The binding site on this TatD family hydrolase from Buchnera aphidicola poses a mixed chemical problem. Its helices display tyrosines, while its loops set phenylalanines among lysines, arginine and glutamate, so a binder has to deal with nonpolar rings and charged groups side by side.

Target sequence: MGETGLDYFYQKKNLKDQIKLFYKHIYLSKKINKPLIIHSRNANKDTIKILQSEKSKGCKGILHSFNYDFKTASKFLDMGFYISISGIFTFKNSIELRSVIKKIPLNRILLETDSPYLTPFPYRGKENQPSYVYYIAKYLSNLLKIDLEELSYITSKNFFKLFNLKKNNSIFEDI

Starting minibinder, 78 residues: MSIKEILQHIAGFAPELDLTIDLETTTAYNPEKEITIFIDKDNDWALRFKGREYQLFYADDKEIAKLNARLILDFVNQ

Co-folded model of the target and the binder:
Amino acid sequence: MGETGLDYFYQKKNLKDQIKLFYKHIYLSKKINKPLIIHSRNANKDTIKILQSEKSKGCKGILHSFNYDFKTASKFLDMGFYISISGIFTFKNSIELRSVIKKIPLNRILLETDSPYLTPFPYRGKENQPSYVYYIAKYLSNLLKIDLEELSYITSKNFFKLFNLKKNNSIFEDI
Amino acid sequence: MSIKEILQHIAGFAPELDLTIDLETTTAYNPEKEITIFIDKDNDWALRFKGREYQLFYADDKEIAKLNARLILDFVNQ
């Protein structure tokens, strides 16, 4: 499944088309049993409304590059969605987002290694380097007060559970 | 912790960079290495290295200052 959802920051004039396309992706996601990767920016109310609708019942997925408040996060979590964290949480103006991240259950957190809406170190003039991803993950582990190995294990387990990926069925069924 | 204290910690955790600290401008720099650490227009920590600017992590404590220092060292020594 490709990325879908609502962006009211950059594309304010095509809202009806965005909503129509979002419903089409929701329908397809349910039909083929694949999770959505949801983009939502300045559109939390409509995103929640659409996902809570009868047409969206049983849909699952990720809120990609999450940047809303905890009240909004709680609604997505109640619907069974995962919250994906990009490097934007490391910015000065992300104080509120960092507070929200600390409240999200660890079994619902995913960490993104790349985001098209982010210009983090070193994206301003270079391709992303593996060492930068390490430091983003380290920042998150410090924020959550767990070590990096534990964070890596948890986020990997979350990813495999959401995407129903099985390296060995007995291993993942026991977890 | 103030931004000036954070800068002093970043520089102190990266002694290899031999940075000169200017507290009035809140910058740390080494012209021979083409390194400047500063606060950008969005009030985020930033690194200028060899003419390019890179955003660093928001830091309000010593641990994140250390993380920024290690990020800079790892990057400039590649």

All structures and binding effects here are computed, not measured, and may be mistaken. Each variant is built on the current lead, initially the starting design, and compared with it.

D40Y+R52H is expected to hurt binding severely. Neither binder strand residue, Asp40 or Arg52, has a steady hold on the target beforehand, and the variant cannot be placed reliably, so the contacts do not explain the loss.

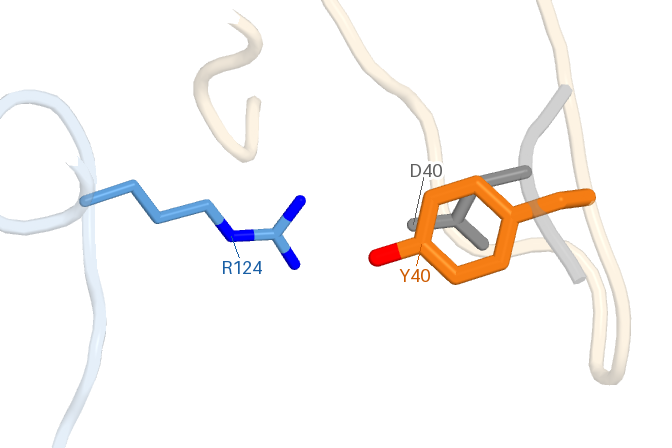
D40Y near target Arg124, overlaid on the lead's pose, with the old side chain gray, the new one orange and the target blue. The close-ups each come from a single predicted structure, whose polar contacts are dashed; only those that persist from model to model count as bonds in the text.

With L56I+L67T, predicted affinity falls. In the lead, binder Leu56 rests on target Phe121, and Leu67, in the second helix, lies against target Tyr135, Lys138 and Tyr139. The variant's position is uncertain. A small polar threonine may cover those rings poorly, though isoleucine's branching could also disturb the binder loop.

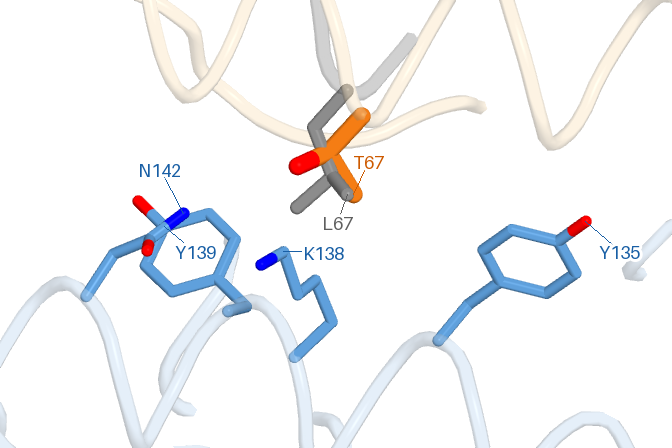
L67T beside target Tyr135, Lys138, Tyr139 and Asn142.

D44E+L56P is predicted to destabilize the complex greatly. Binder Asp44 starts out hydrogen bonded to the backbone of target Lys92, and no dependable arrangement emerges after the changes. Glutamate may be too long for that bond, or proline may distort the loop that meets target Phe121.

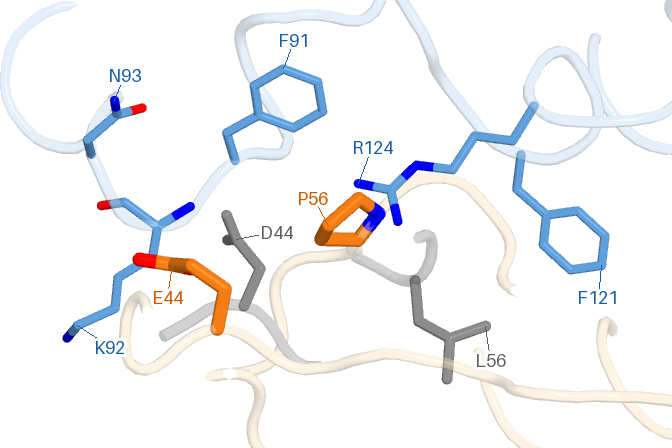
D44E+L56P overlaid on the lead's pose, near target Phe91, Lys92 and Phe121.

R52K+Q55S leaves predicted affinity about level, and the lead stays. On the binder's fifth strand, Lys52 picks up contact with target Glu127, while the shorter Ser55 gives up glutamine's packing against target Phe91. The effects may cancel, or both may be small.

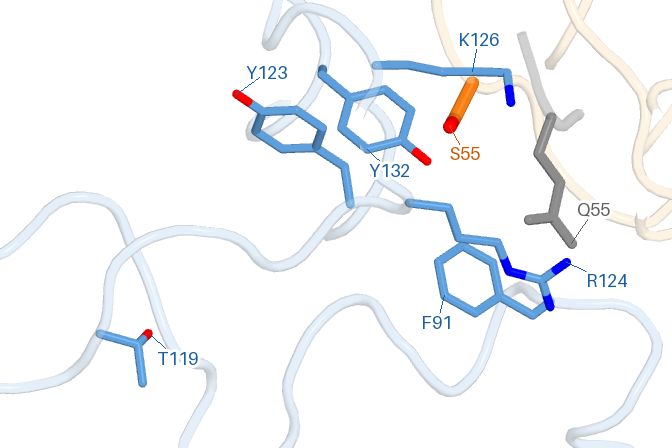
Q55S among target Phe91, Tyr123, Lys126 and Tyr132.

E53M+F75I is expected to make little difference and is not kept. Binder Met53 only grazes target Thr119. In a shifted pose, binder Ile75 still meets target Phe121 but not Pro122, and binder Leu56 leaves Phe121, suggesting that the large ring at position 75 is dispensable.

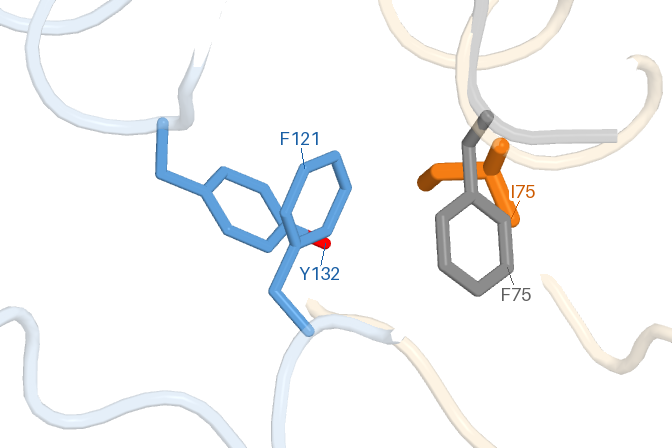
F75I near target Phe121 and Tyr132, with the old binder overlaid on the new pose.

For E53Y+Q55M, predicted affinity falls. Binder Glu53 has no regular partner in the lead, whereas Gln55 touches target Phe91. Both changes make this strand less polar, but without a trustworthy model of the complex the cause stays open.

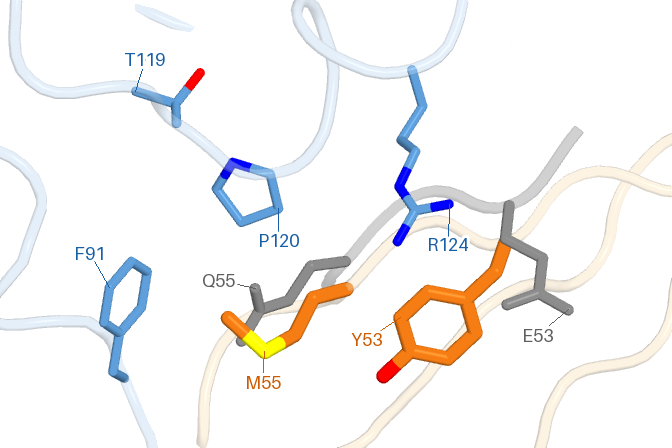
E53Y+Q55M with target Phe91, Thr119, Pro120 and Arg124.

R70E+F75I is expected to help, and it becomes the current lead. In the second helix, binder Arg70 merely brushes target Tyr135, but Glu70 forms a salt bridge with target Lys138. Binder Ile75 only skims target Pro130, and binder positions 54, 56 and 75 all lose target Phe121. Since F75I also appears in a neutral variant, the charge reversal near a lysine is the likelier benefit, though it is not tested alone.

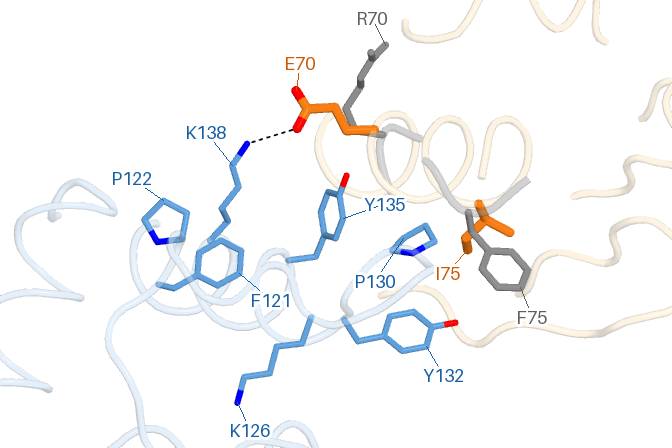
R70E+F75I with target Phe121, Pro130, Tyr135 and Lys138.

F57V+Y58Q makes predicted affinity fall steeply. In the lead, binder Phe57 nestles among target Thr90, Tyr135, Ile136 and Tyr139. Its loop neighbour Tyr58 lies against target Phe91, Lys92 and Arg98, with backbone hydrogen bonds to Thr90 and Tyr139. The variant has no convincing placement, plausibly because losing both rings removes too much packing surface.

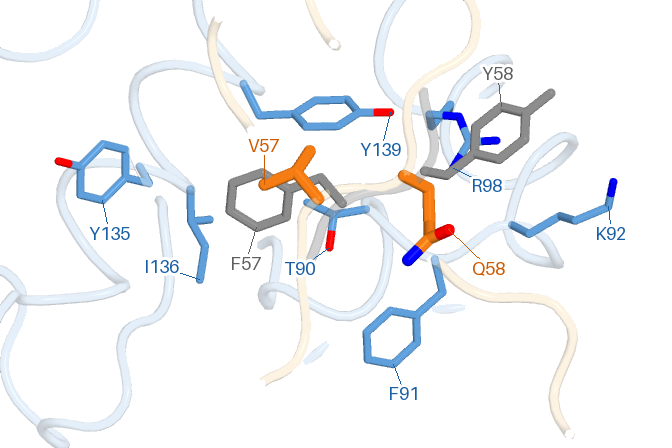
F57V+Y58Q overlaid on the lead's pose, among target Thr90, Lys92, Arg98, Tyr135 and Tyr139.

I3E+D61S is predicted to stabilize the complex, and both changes carry forward. Binder Ile3, in the first helix, has no lasting contact, whereas Glu3 pairs with target Lys92. The pose shifts, bringing binder Asp40 into a salt bridge with target Lys126 and binder Asp42 against target Arg124. Better charge matching with these basic loops is a reasonable explanation, although Ser61, which like the aspartate has no steady partner, could contribute indirectly.

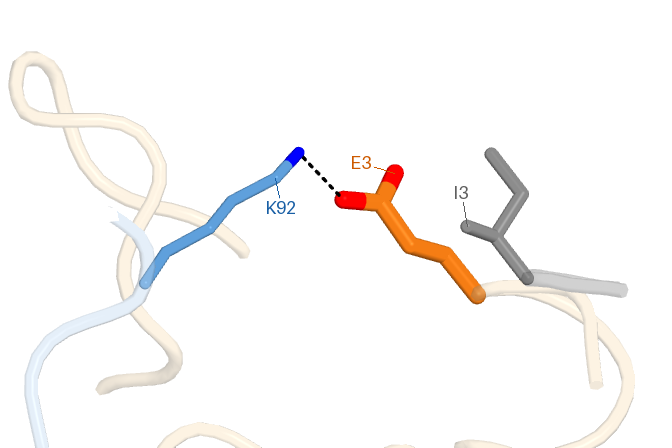
I3E beside target Lys92.

E53Q+Y58E is expected to hurt badly. Binder Glu58 keeps the backbone hydrogen bonds and even gains a salt bridge with target Lys92, but it no longer covers target Arg98. Binder residue 53 loses its backbone bond to target Glu127, and binder Asp40 and Asp42 lose their partners as the pose moves. An added charge pair apparently cannot make up for the missing ring and these other losses.

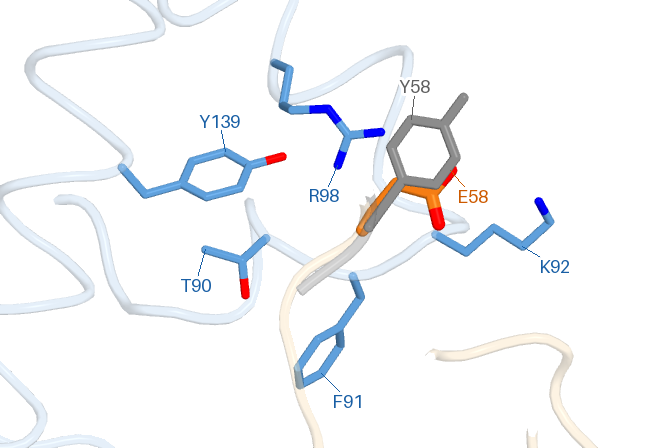
Y58E near target Phe91, Lys92 and Arg98, with the old binder overlaid on the new pose.

With D44N+Q55H, predicted affinity holds roughly steady, so the lead is unchanged. Binder Asn44 preserves the hydrogen bond to the target's Lys92 backbone but, being neutral, drops the salt bridge with target Arg124. Binder His55 now packs against target Thr119, and binder Asp40 and Asp42 disengage. This polar region seems to accept more than one arrangement.

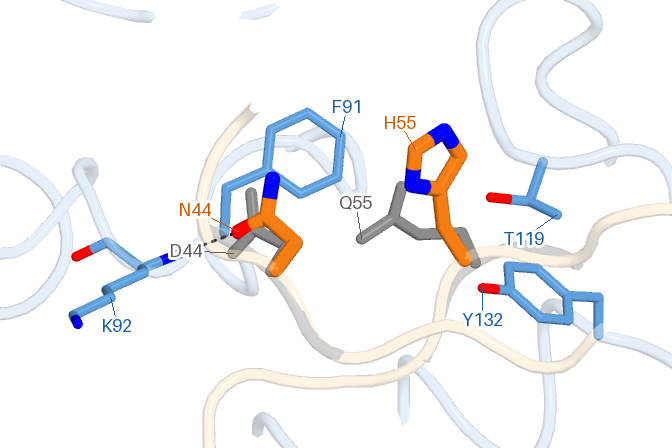
D44N+Q55H near target Phe91, Lys92, Thr119 and Tyr132, with the old binder overlaid on the new pose.

Q55S+L71M is expected neither to help nor to hurt, and is set aside. Binder Ser55 loses packing with target Phe91, Phe121 and Lys126 but retains the backbone hydrogen bond to target Tyr132. In the second helix, the similarly nonpolar Met71 covers target Tyr132 and Tyr135 as leucine does.

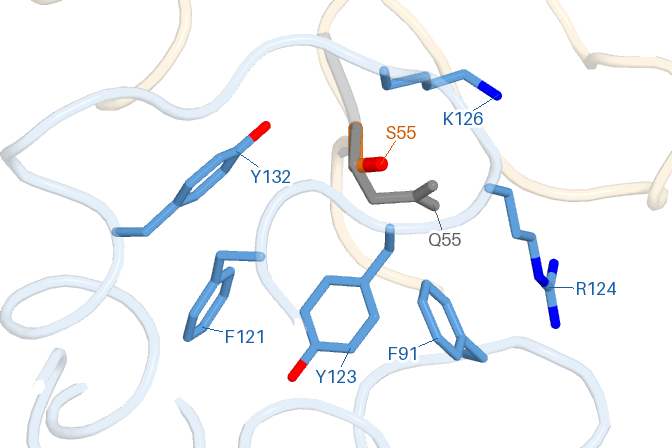
Q55S among target Phe91, Phe121, Lys126 and Tyr132.

F57A+Q78V is predicted to destabilize the complex strongly. Binder Ala57 still reaches target Tyr139 but not Thr90, Tyr135 or Ile136. The binder's last residue, now valine, settles against target Lys126, while binder Asp40 and Asp42 lose contact in the altered pose. The space left by the phenyl ring is the most likely cause.

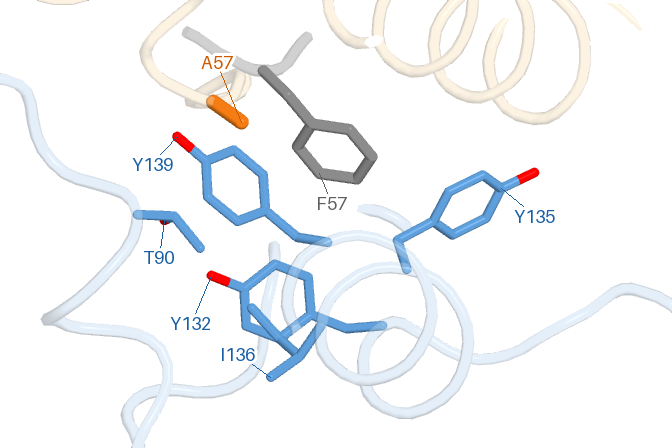
F57A among target Thr90, Tyr132, Tyr135, Ile136 and Tyr139.

With Y54W+Y58F, predicted affinity rises, giving a new lead. Binder Trp54 leans on target Glu127 just as tyrosine does. Binder Phe58 keeps both backbone bonds and its packing against target Lys92 and Arg98, though not Phe91, so the hydroxyl appears unnecessary. The contacts do not reveal which change brings the gain.

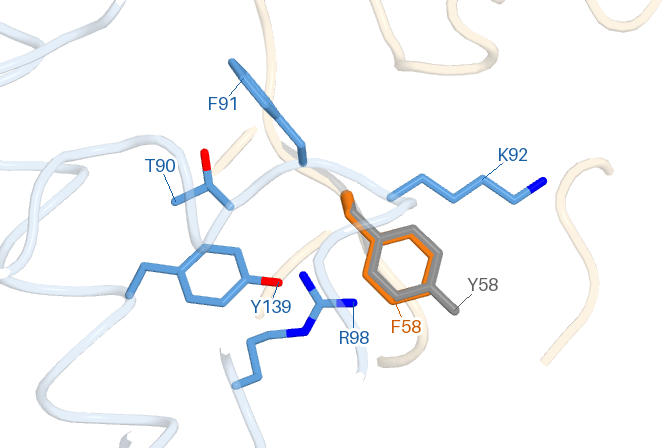
Y58F with target Thr90, Phe91, Lys92, Arg98 and Tyr139.

F58I+L71F is expected to hurt a great deal, and the modelled binder finds no definite position. Branched isoleucine may be a poor substitute for a flat ring against target Lys92 and Arg98. Phenylalanine at binder position 71 could also crowd target Tyr132 and Tyr135, where leucine and methionine both fit.

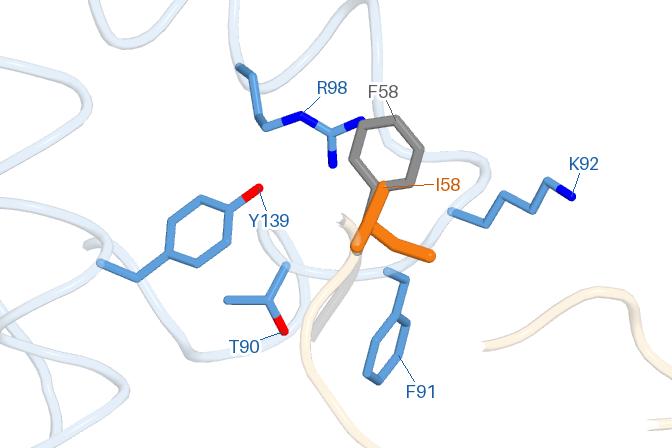
F58I with target Thr90, Phe91, Lys92, Arg98 and Tyr139.

N43G+L71M is predicted to destabilize the complex. The contacts offer little explanation: binder residue 43 hardly meets target Lys92 in either form, and binder Met71 keeps both target tyrosines. Because L71M is tolerated alongside Q55S, suspicion falls on glycine, which may loosen the binder's fourth strand.

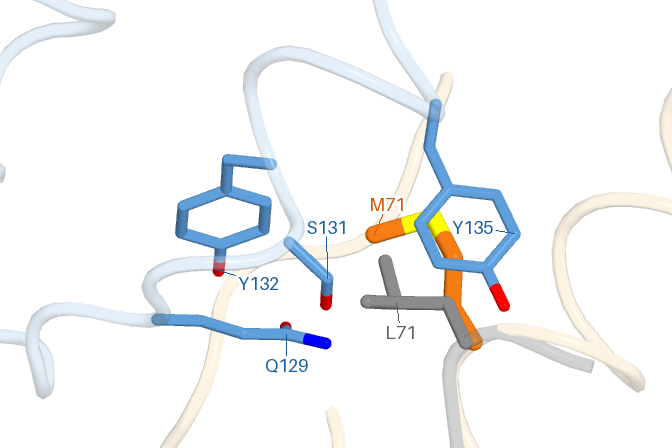
L71M near target Gln129, Ser131, Tyr132 and Tyr135.

For F57N+L67G, predicted affinity falls sharply. In the lead, binder Phe57 and Leu67 both press against target Tyr135 and Tyr139. The variant cannot be positioned with confidence, probably because a polar amide and a residue with no side chain leave that shared surface uncovered. Glycine may also weaken the helix.

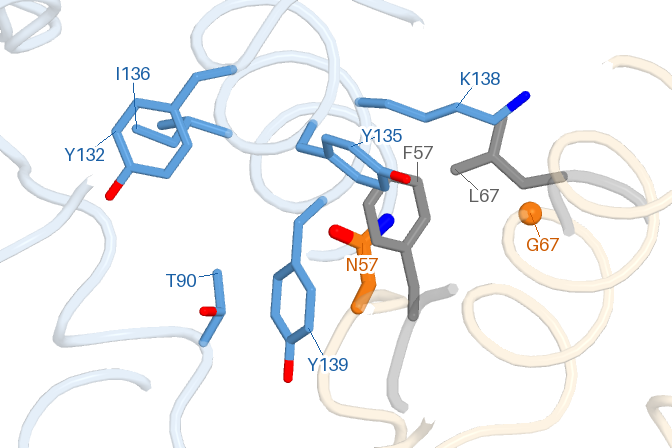
F57N+L67G among target Thr90, Tyr135, Ile136, Lys138 and Tyr139.

The best design overall carries I3E+Y54W+Y58F+D61S+R70E+F75I. It has a confidently modelled interface and is predicted to bind far better than the start.

Its sequence: MSEKEILQHIAGFAPELDLTIDLETTTAYNPEKEITIFIDKDNDWALRFKGREWQLFFADSKEIAKLNAELILDIVNQ

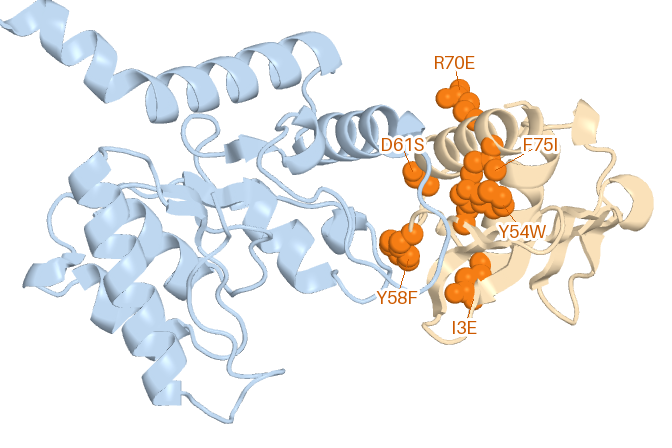
The whole final complex, with the target pale blue, the binder pale orange and side chains that differ from the start as orange spheres.

The predictions favor two adjacent aromatic residues in the binder's loop. Phe57 fits among target Thr90, Tyr132, Tyr135, Ile136 and Tyr139, while phenylalanine or tyrosine at position 58 covers target Lys92 and Arg98 and bonds through its backbone to Thr90 and Tyr139. The second helix extends this nonpolar cover with Leu67 and with leucine or methionine at position 71.

Around that core, the predictions favor acidic groups facing the target's basic side chains: binder Glu3 at Lys92, Asp40 at Lys126 and Asp44 at Arg124, although the last two salt bridges appear replaceable. Binder Glu70 and Trp54 each arrive in a favorable pair of changes, but in the final model Glu70 rests on target Tyr135 without its bridge to Lys138. Binder positions 55 and 75 allow some variety.

The main thing to avoid is a nonaromatic residue at binder position 57 or 58, since every such variant fares far worse, albeit always with a second change. On weaker evidence, the predictions also disfavor shrinking Leu67, replacing Leu56 with isoleucine or proline, and putting glycine at position 43.